The starting design was a 64-residue minibinder modelled against a DUF4303 domain-containing protein from Pseudomonadota. All structures and binding effects described here came from prediction, and none was measured in a laboratory.

Target: MPSGPSTRSPFDFSGLADQIAAASRAALSEISARCGDDPVRAFALYTDDGAMTVCPAMATERQLHVLVDENPDEADFYRFSPTEWPMEGEGAEQAFDALCTRVRTHVMALEGEPEEDSTAFEAFREELLETFVQVLERLRAEDPAFADPRLMLLVTVSDGDEDASVLRHRVARLNGPDVQEQFGAWTAAWEE

Starting design: RRRRRRRFRFRYDGTIYVATVEDVEDIVRVRAVAREVGDFVIVIFEILDRDGEIIDIFIFDRKR

The two are predicted to dock like this:
Amino acid sequence: MPSGPSTRSPFDFSGLADQIAAASRAALSEISARCGDDPVRAFALYTDDGAMTVCPAMATERQLHVLVDENPDEADFYRFSPTEWPMEGEGAEQAFDALCTRVRTHVMALEGEPEEDSTAFEAFREELLETFVQVLERLRAEDPAFADPRLMLLVTVSDGDEDASVLRHRVARLNGPDVQEQFGAWTAAWEE
Amino acid sequence: RRRRRRRFRFRYDGTIYVATVEDVEDIVRVRAVAREVGDFVIVIFEILDRDGEIIDIFIFDRKR
């Protein structure tokens, strides 16, 4: 059955990407200043399963050490789960609230439509996540604070329901070989 | 080792609302709506199955 092209107002992912980049720079700057000599070592963007959230999460070097040490049987889970980090949702909060409103408004306009509009929702959700990855790739290339290879970058859906291969691909786009190896080892165990 | 519990997050006006749902294999979508009534924010999560039927609802309120 052919899916017709979308006849609704196209969503401006390029404008969204610029807004997310600006908000992410502001958030990392704000949190880095707050945390002083304990550098931010993890930065993530996540959405919910319904694609109505644009939310940052961060953890400092000391925070990650504490989290891992307090949870030795689940160290990798806590290392790689942004919604478990101490600074979930913190930084540039008004900007991220505005971003949430923007994506939520679009998603709400899609709901209640015929089945071909469920396809439009899935396409929007996929493009939203791709936008998060592209923003973080751009920031790593262009912003000195994000260029630090010791800063781990992640993009996730908060309920953790994505395939391991999809997650590993994002990690590989955003991080160097040490993070790729750790994440790969952790997600390989999911098949057991 | 698949998770049998999902935590749905919805960010509104600086607050992250979390709905925890057990036994979730039939969930297709979660809808979240926020309304401001006077000094209160009311957030409603609707959990939907593959037929589009609401199978659970979570309601949060807080004063701004």

The binder laid its first strand across a largely acidic surface. Its Arg6 formed salt bridges with target Asp49 and Asp159, Arg7 with target Glu84, Arg9 with target Glu88, and Arg11 with target Asp97. Between these charges, binder Phe8 rested on target Asp49, and binder Phe10 and Tyr12 on target Arg104. Outside that strand, binder Ile16 lay against target Cys55 and Glu88, while binder Arg2 and Arg31 paired with target Asp161 and Glu111, respectively.

Trial 1, p.Leu48Tyr, ranked better than the start and became the working design. Neither side chain at this fourth-strand position held a contact with the target, so the effect was probably indirect. Elsewhere, binder Arg9 gained packing against target Ser158, and the backbone of binder Val30 gained a hydrogen bond to target Asp49.

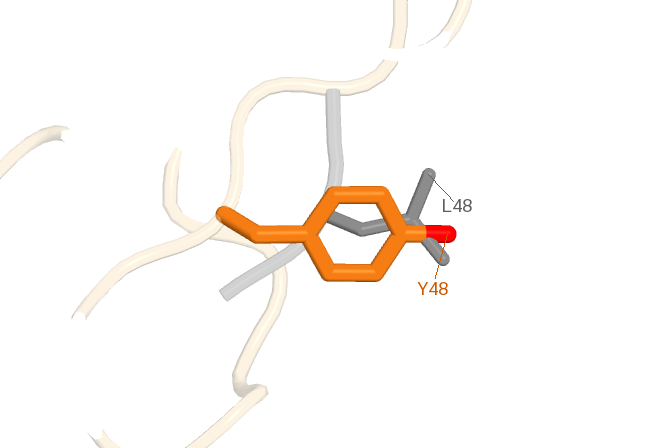
The p.Leu48Tyr site, with the old side chain gray and the new one orange; target residues, otherwise blue, are too distant to appear. Each close-up shows one of several predicted models, with close polar atoms joined by dashes; a bond that most other predictions lack is treated as absent in the text.

Trial 2, p.Arg2Leu/p.Tyr12Asp/p.Val30Gln/p.Arg31Tyr, was predicted to bind far more weakly than the working design. It removed the ring that lay on target Arg104 and the charge that paired with target Glu111, and the binder could no longer be placed reliably. Either loss might have mattered, but the four substitutions were not separated.

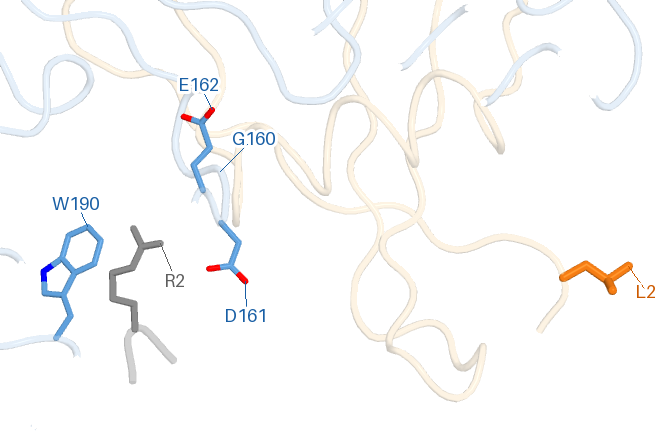
The p.Arg2Leu substitution, laid onto the earlier pose, with target Gly160, Asp161, Glu162 and Trp190.

Trial 3, p.Arg6Leu/p.Arg31Leu, came out far behind in the prediction. Binder Arg6 had lain against target Asp159 and hydrogen-bonded to its backbone, while binder Arg31 had paired with target Glu111. A leucine side chain offers neither charge nor hydrogen bonds, which may explain why no convincing complex emerged.

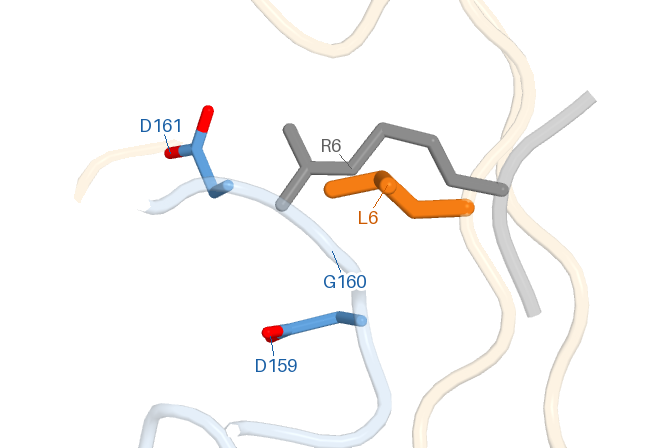
The p.Arg6Leu substitution beside target Asp159, Gly160 and Asp161.

In trial 4, p.Arg4Asp/p.Arg9His ranked worse. Binder Arg4 had no lasting partner, but Arg9 had reached target Tyr46, Thr83 and Ser158 and formed a salt bridge with target Glu88. Shorter, mostly neutral histidine seemed the likelier cause, although the variant's placement was too uncertain to show new contacts.

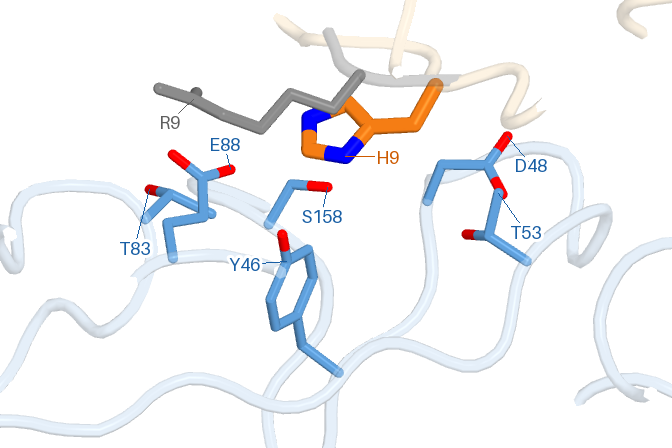
The p.Arg9His substitution among target Tyr46, Asp48, Thr53, Thr83, Glu88 and Ser158.

Trial 5, p.Arg4Gln/p.Arg5Met/p.Arg11His/p.Arg29Ala, underperformed badly in silico and gave no dependable pose. Of the replaced residues, Arg11 had been the most engaged: it lay along target Cys55 and Cys100, hydrogen-bonded to the backbone of target Gly89 and Glu93, and paired with target Asp97. Histidine could hardly span that network, though the other substitutions may have contributed.

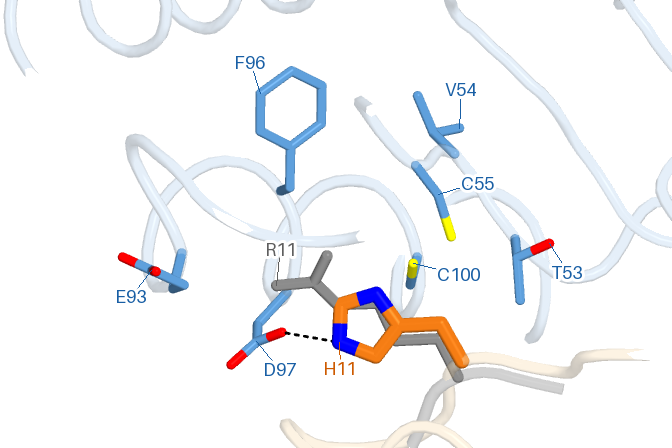
The p.Arg11His substitution with target residues including Cys55, Glu93, Asp97 and Cys100.

Trial 6 made p.Arg9His alone, which was predicted to impair binding severely. The binder's position became uncertain. In this background, arginine's reach to the backbone of target Thr83 and its charge beside target Glu88 were apparently hard to give up.

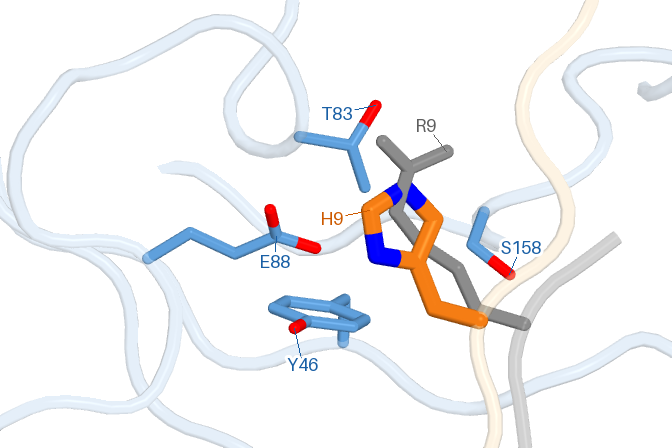
The p.Arg9His substitution with target Tyr46, Thr83, Glu88 and Ser158.

Trial 7, p.Arg5Glu/p.Arg9His, ranked far better and became the working design. Binder His9 kept contact with target Thr83 and Ser158, replaced the salt bridge to target Glu88 with a hydrogen bond, and bonded through its own backbone to target Ser158. Binder Arg29 gained a salt bridge to target Glu122, while binder Phe10 left target Arg104.

Only Glu5 distinguished this binder from that of trial 6, yet it held no target contact, so the contacts did not explain the reversal. An acid within the binder's N-terminal run of arginines may have eased their mutual repulsion and steadied the strand, which would also fit the milder loss in trial 4. Glu5 was never tried with Arg9, so any advantage of histidine itself remained unknown.

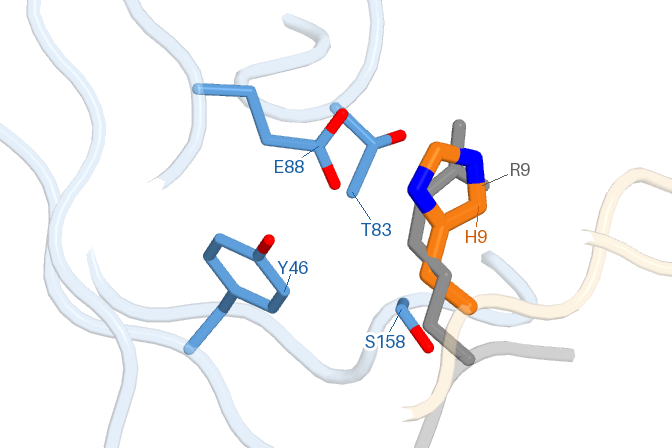
The p.Arg9His substitution surrounded by target Tyr46, Thr83, Glu88 and Ser158.

With p.His9Phe/p.Val21Ile, trial 8 fell far behind the working design in the prediction, and no reliable complex formed. Binder Val21 had made no regular target contact. Phenylalanine kept a ring at position 9 but could not hydrogen-bond to target Glu88, suggesting that this site needed a polar group, although an effect of Ile21 on the binder's fold was not excluded.

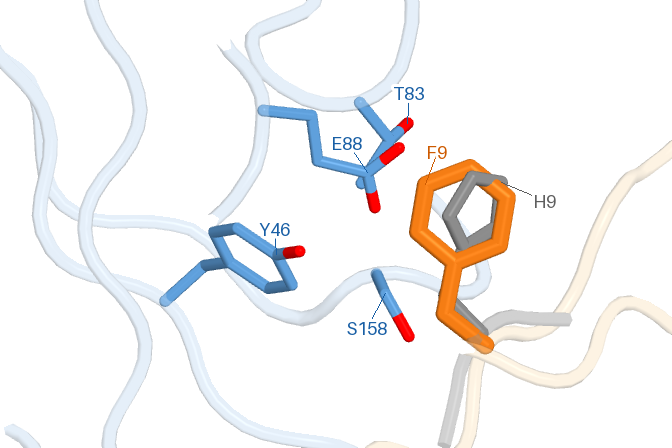
The p.His9Phe substitution, laid onto the earlier pose, with target Tyr46, Thr83, Glu88 and Ser158.

Trial 9, p.Arg29Glu, was predicted to bind much more weakly. The arginine, on the binder's third strand, had rested on target Asp49 and paired with target Glu122. A carboxylate near those acids was probably repelled, though the new arrangement could not be resolved.

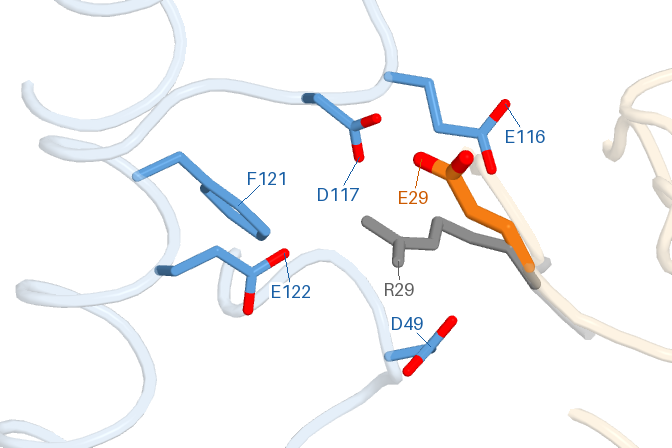
The p.Arg29Glu substitution, laid onto the earlier pose, with target Asp49, Glu116, Asp117, Phe121 and Glu122.

Trial 10, p.Phe10Tyr/p.Asp13Glu, ranked about level and was not kept. Binder Tyr10 preserved the ring's packing against target Asp48, Met52 and Thr53 and added a hydrogen bond to target Arg104. Either acid at binder position 13 only grazed target Asp97. The new bond may merely have replaced one to water.

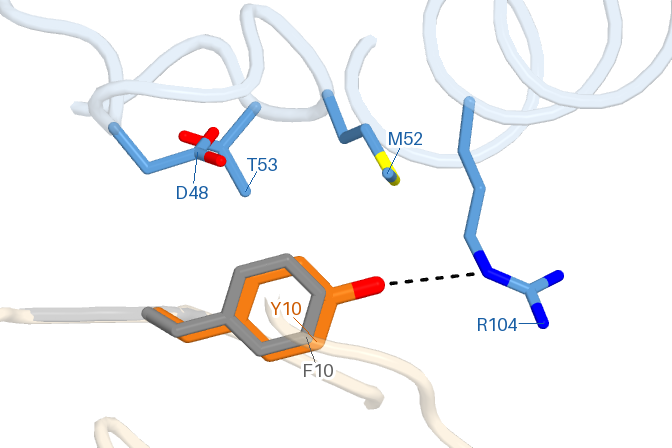
The p.Phe10Tyr substitution with target Asp48, Met52, Thr53 and Arg104.

In trial 11, p.Ile16Ser ranked far worse, leaving the binding mode undefined. Binder Ile16, on the second strand, had leaned against target Glu88. Small, polar serine probably gave up both that packing and the support that a branched side chain lends a strand.

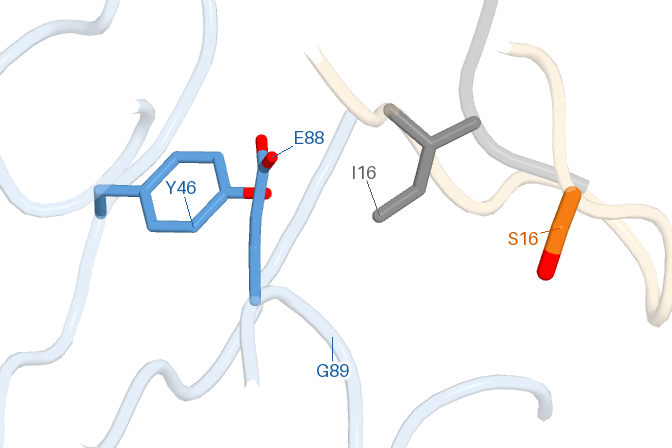
The p.Ile16Ser substitution near target Tyr46, Glu88 and Gly89.

Trial 12, p.Arg29Lys/p.Tyr48His, underperformed heavily in silico, with no trustworthy placement. Lysine kept the positive charge near target Asp49 and Glu122 but lacked arginine's broad hydrogen-bonding head. Histidine replaced the tyrosine that had helped in trial 1, so either substitution could have been responsible.

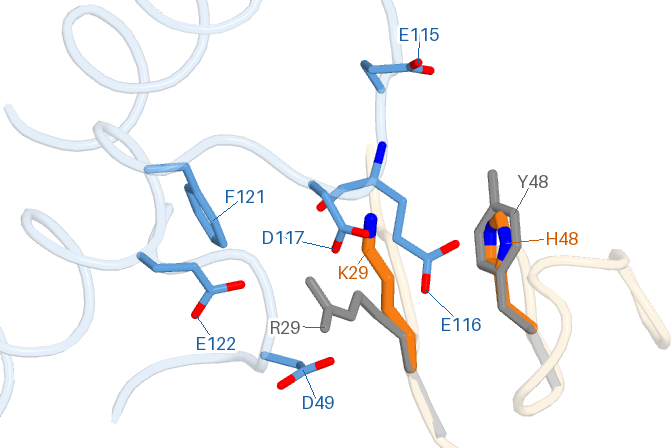
The p.Arg29Lys/p.Tyr48His variant, laid onto the earlier pose, with target residues including Asp49, Phe121 and Glu122.

Trial 13, p.Gly52Ile, was predicted to impair binding greatly. Neither residue in this binder loop engaged the target, but the pose shifted. Binder Arg6 lost its hydrogen bond to the backbone of target Asp159 and paired with target Asp49, close to the like charge of target Arg125. Binder Arg7 lost target Glu84, and binder His9 lost target Thr83. The loop may have needed a backbone shape that glycine adopts easily and isoleucine resists.

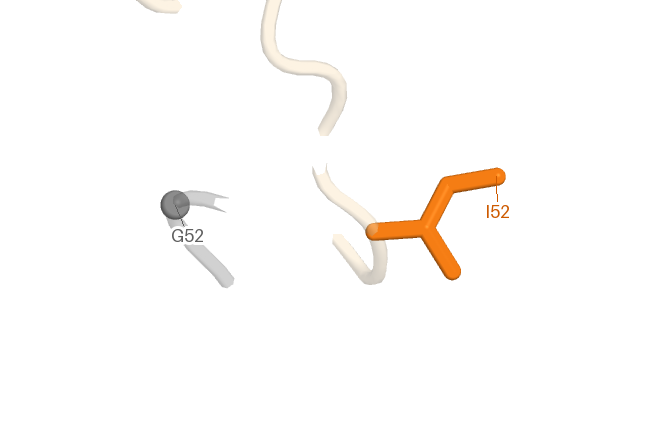
The p.Gly52Ile site, with the old binder laid onto the new pose and no target residue near enough to draw.

For trial 14, p.Arg6Tyr/p.Arg31Met ranked far worse and could not be positioned with confidence. The arginines had formed salt bridges with target Asp159 and Glu111. As in trial 3, neutral replacements suggested that at least one charge mattered, without showing which.

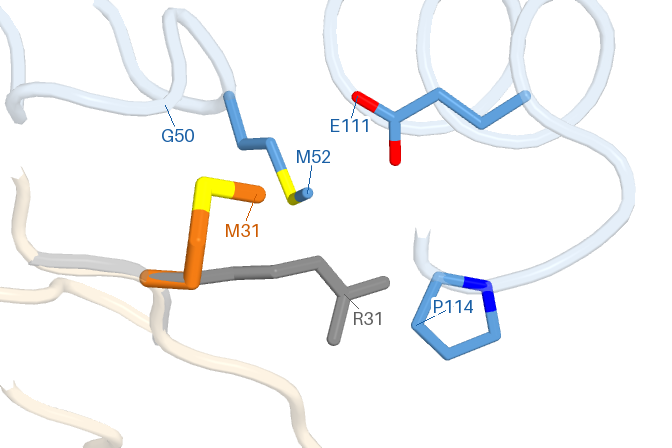
The p.Arg31Met substitution, laid onto the earlier pose, with target Gly50, Met52, Glu111 and Pro114.

Trial 15, p.Arg2His/p.Val28Ser, left predicted binding essentially unchanged and was set aside. Before and after, binder positions 2 and 28 only brushed target Asp161 and Asp49, respectively. The salt bridge from binder Arg29 to target Glu122 disappeared at no evident cost, suggesting that trial 9 reflected more than the loss of that pair.

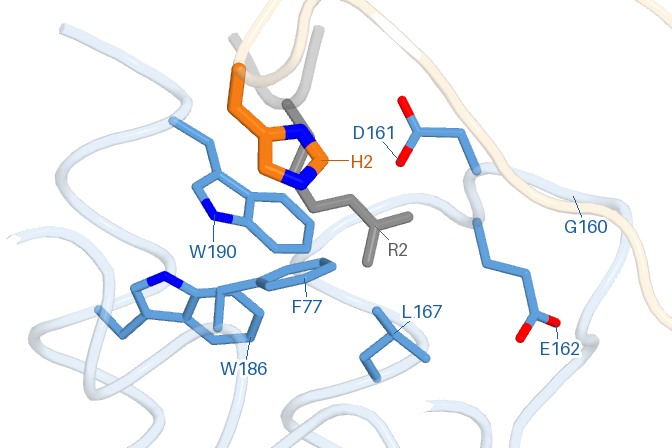
The p.Arg2His substitution with target residues including Phe77, Asp161, Trp186 and Trp190.

Trial 16, p.Asp13Glu/p.Asp39Glu/p.Phe58Lys/p.Asp61Glu, came out ahead in the prediction and became the working design. Binder Glu13 still only skimmed target Asp97, and the other three positions held no target contact, so the interface offered no explanation. Glutamate generally suits a strand better than aspartate, which may have helped at position 61, but no single substitution could be credited.

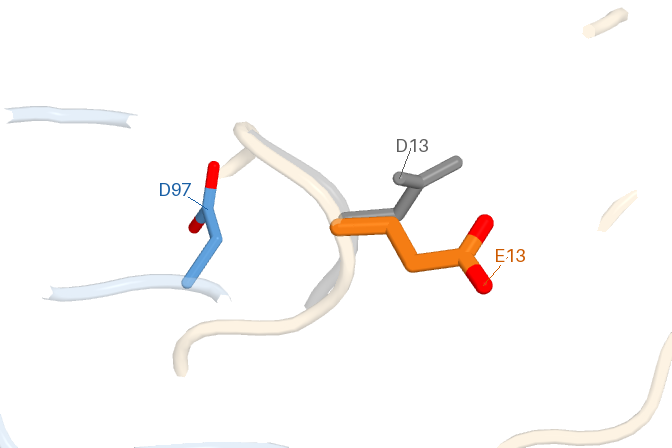
The p.Asp13Glu substitution beside target Asp97.

Trial 17, p.Lys63Arg, performed on a par with the working design in silico and was not retained. It preserved the charge at a fifth-strand position where neither side chain engaged the target.

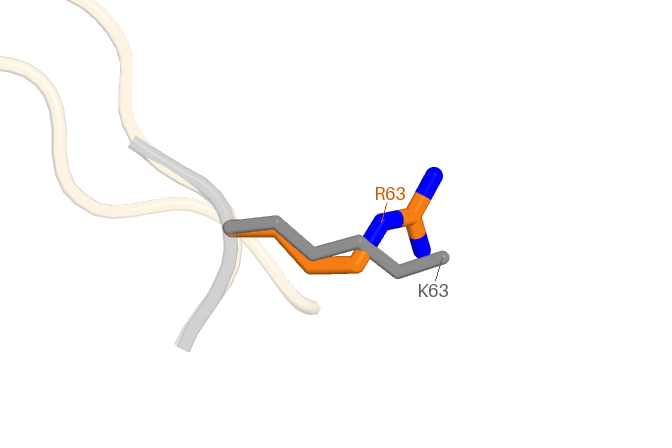
The p.Lys63Arg site, with no target residue close enough to draw.

Trial 18, p.Val33Ile, ranked about the same and was not carried forward. Both branched residues suit a strand, and neither made a lasting contact with the target.

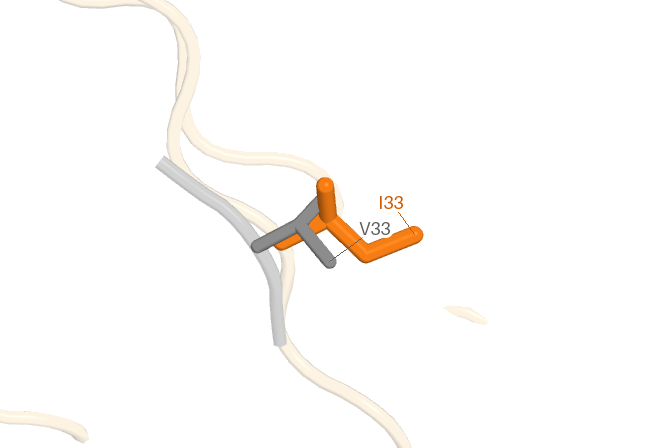
The p.Val33Ile site, with no target residue within drawing range.

The best design overall was that of trial 16, which ranked far better than the start and carried p.Arg5Glu/p.Arg9His/p.Asp13Glu/p.Asp39Glu/p.Leu48Tyr/p.Phe58Lys/p.Asp61Glu.

Final design: RRRRERRFHFRYEGTIYVATVEDVEDIVRVRAVAREVGEFVIVIFEIYDRDGEIIDIKIFERKR

Its interface was confidently predicted and still centred on the first strand. In addition, binder Arg3 paired with target Glu74 and lay on target Phe77, while binder Arg29 bridged target Asp49 and Glu122 despite the nearby target Arg125.

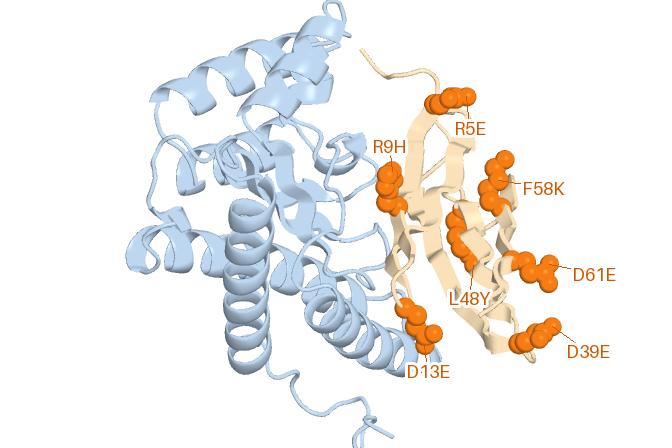
The final complex, with the target pale blue, the binder pale orange and side chains that differ from the start as orange spheres.

Taken together, the predictions favored a binder that met this target's acids with long, positive side chains: Arg11 at target Asp97, Arg6 at target Asp159, Arg7 at target Glu84, Arg29 near target Asp49, and Arg31 at target Glu111. Of these, only Arg29 was changed alone. Binder position 9 suited a hydrogen-bonding partner for target Glu88, either arginine or, when accompanied by binder Glu5, histidine. Packing came from the binder's aromatic rings at positions 8, 10 and 12 and its branched, hydrophobic Ile16, while its Tyr48 and Gly52 were favored without direct contact. The predictions argued against an acid at binder position 29, a small polar residue at 16 and a bulky one at 52. Less certainly, because other substitutions came with them, they also disfavored a nonpolar ring at 9, a shorter side chain at 11, and neutral residues at 6 and 31.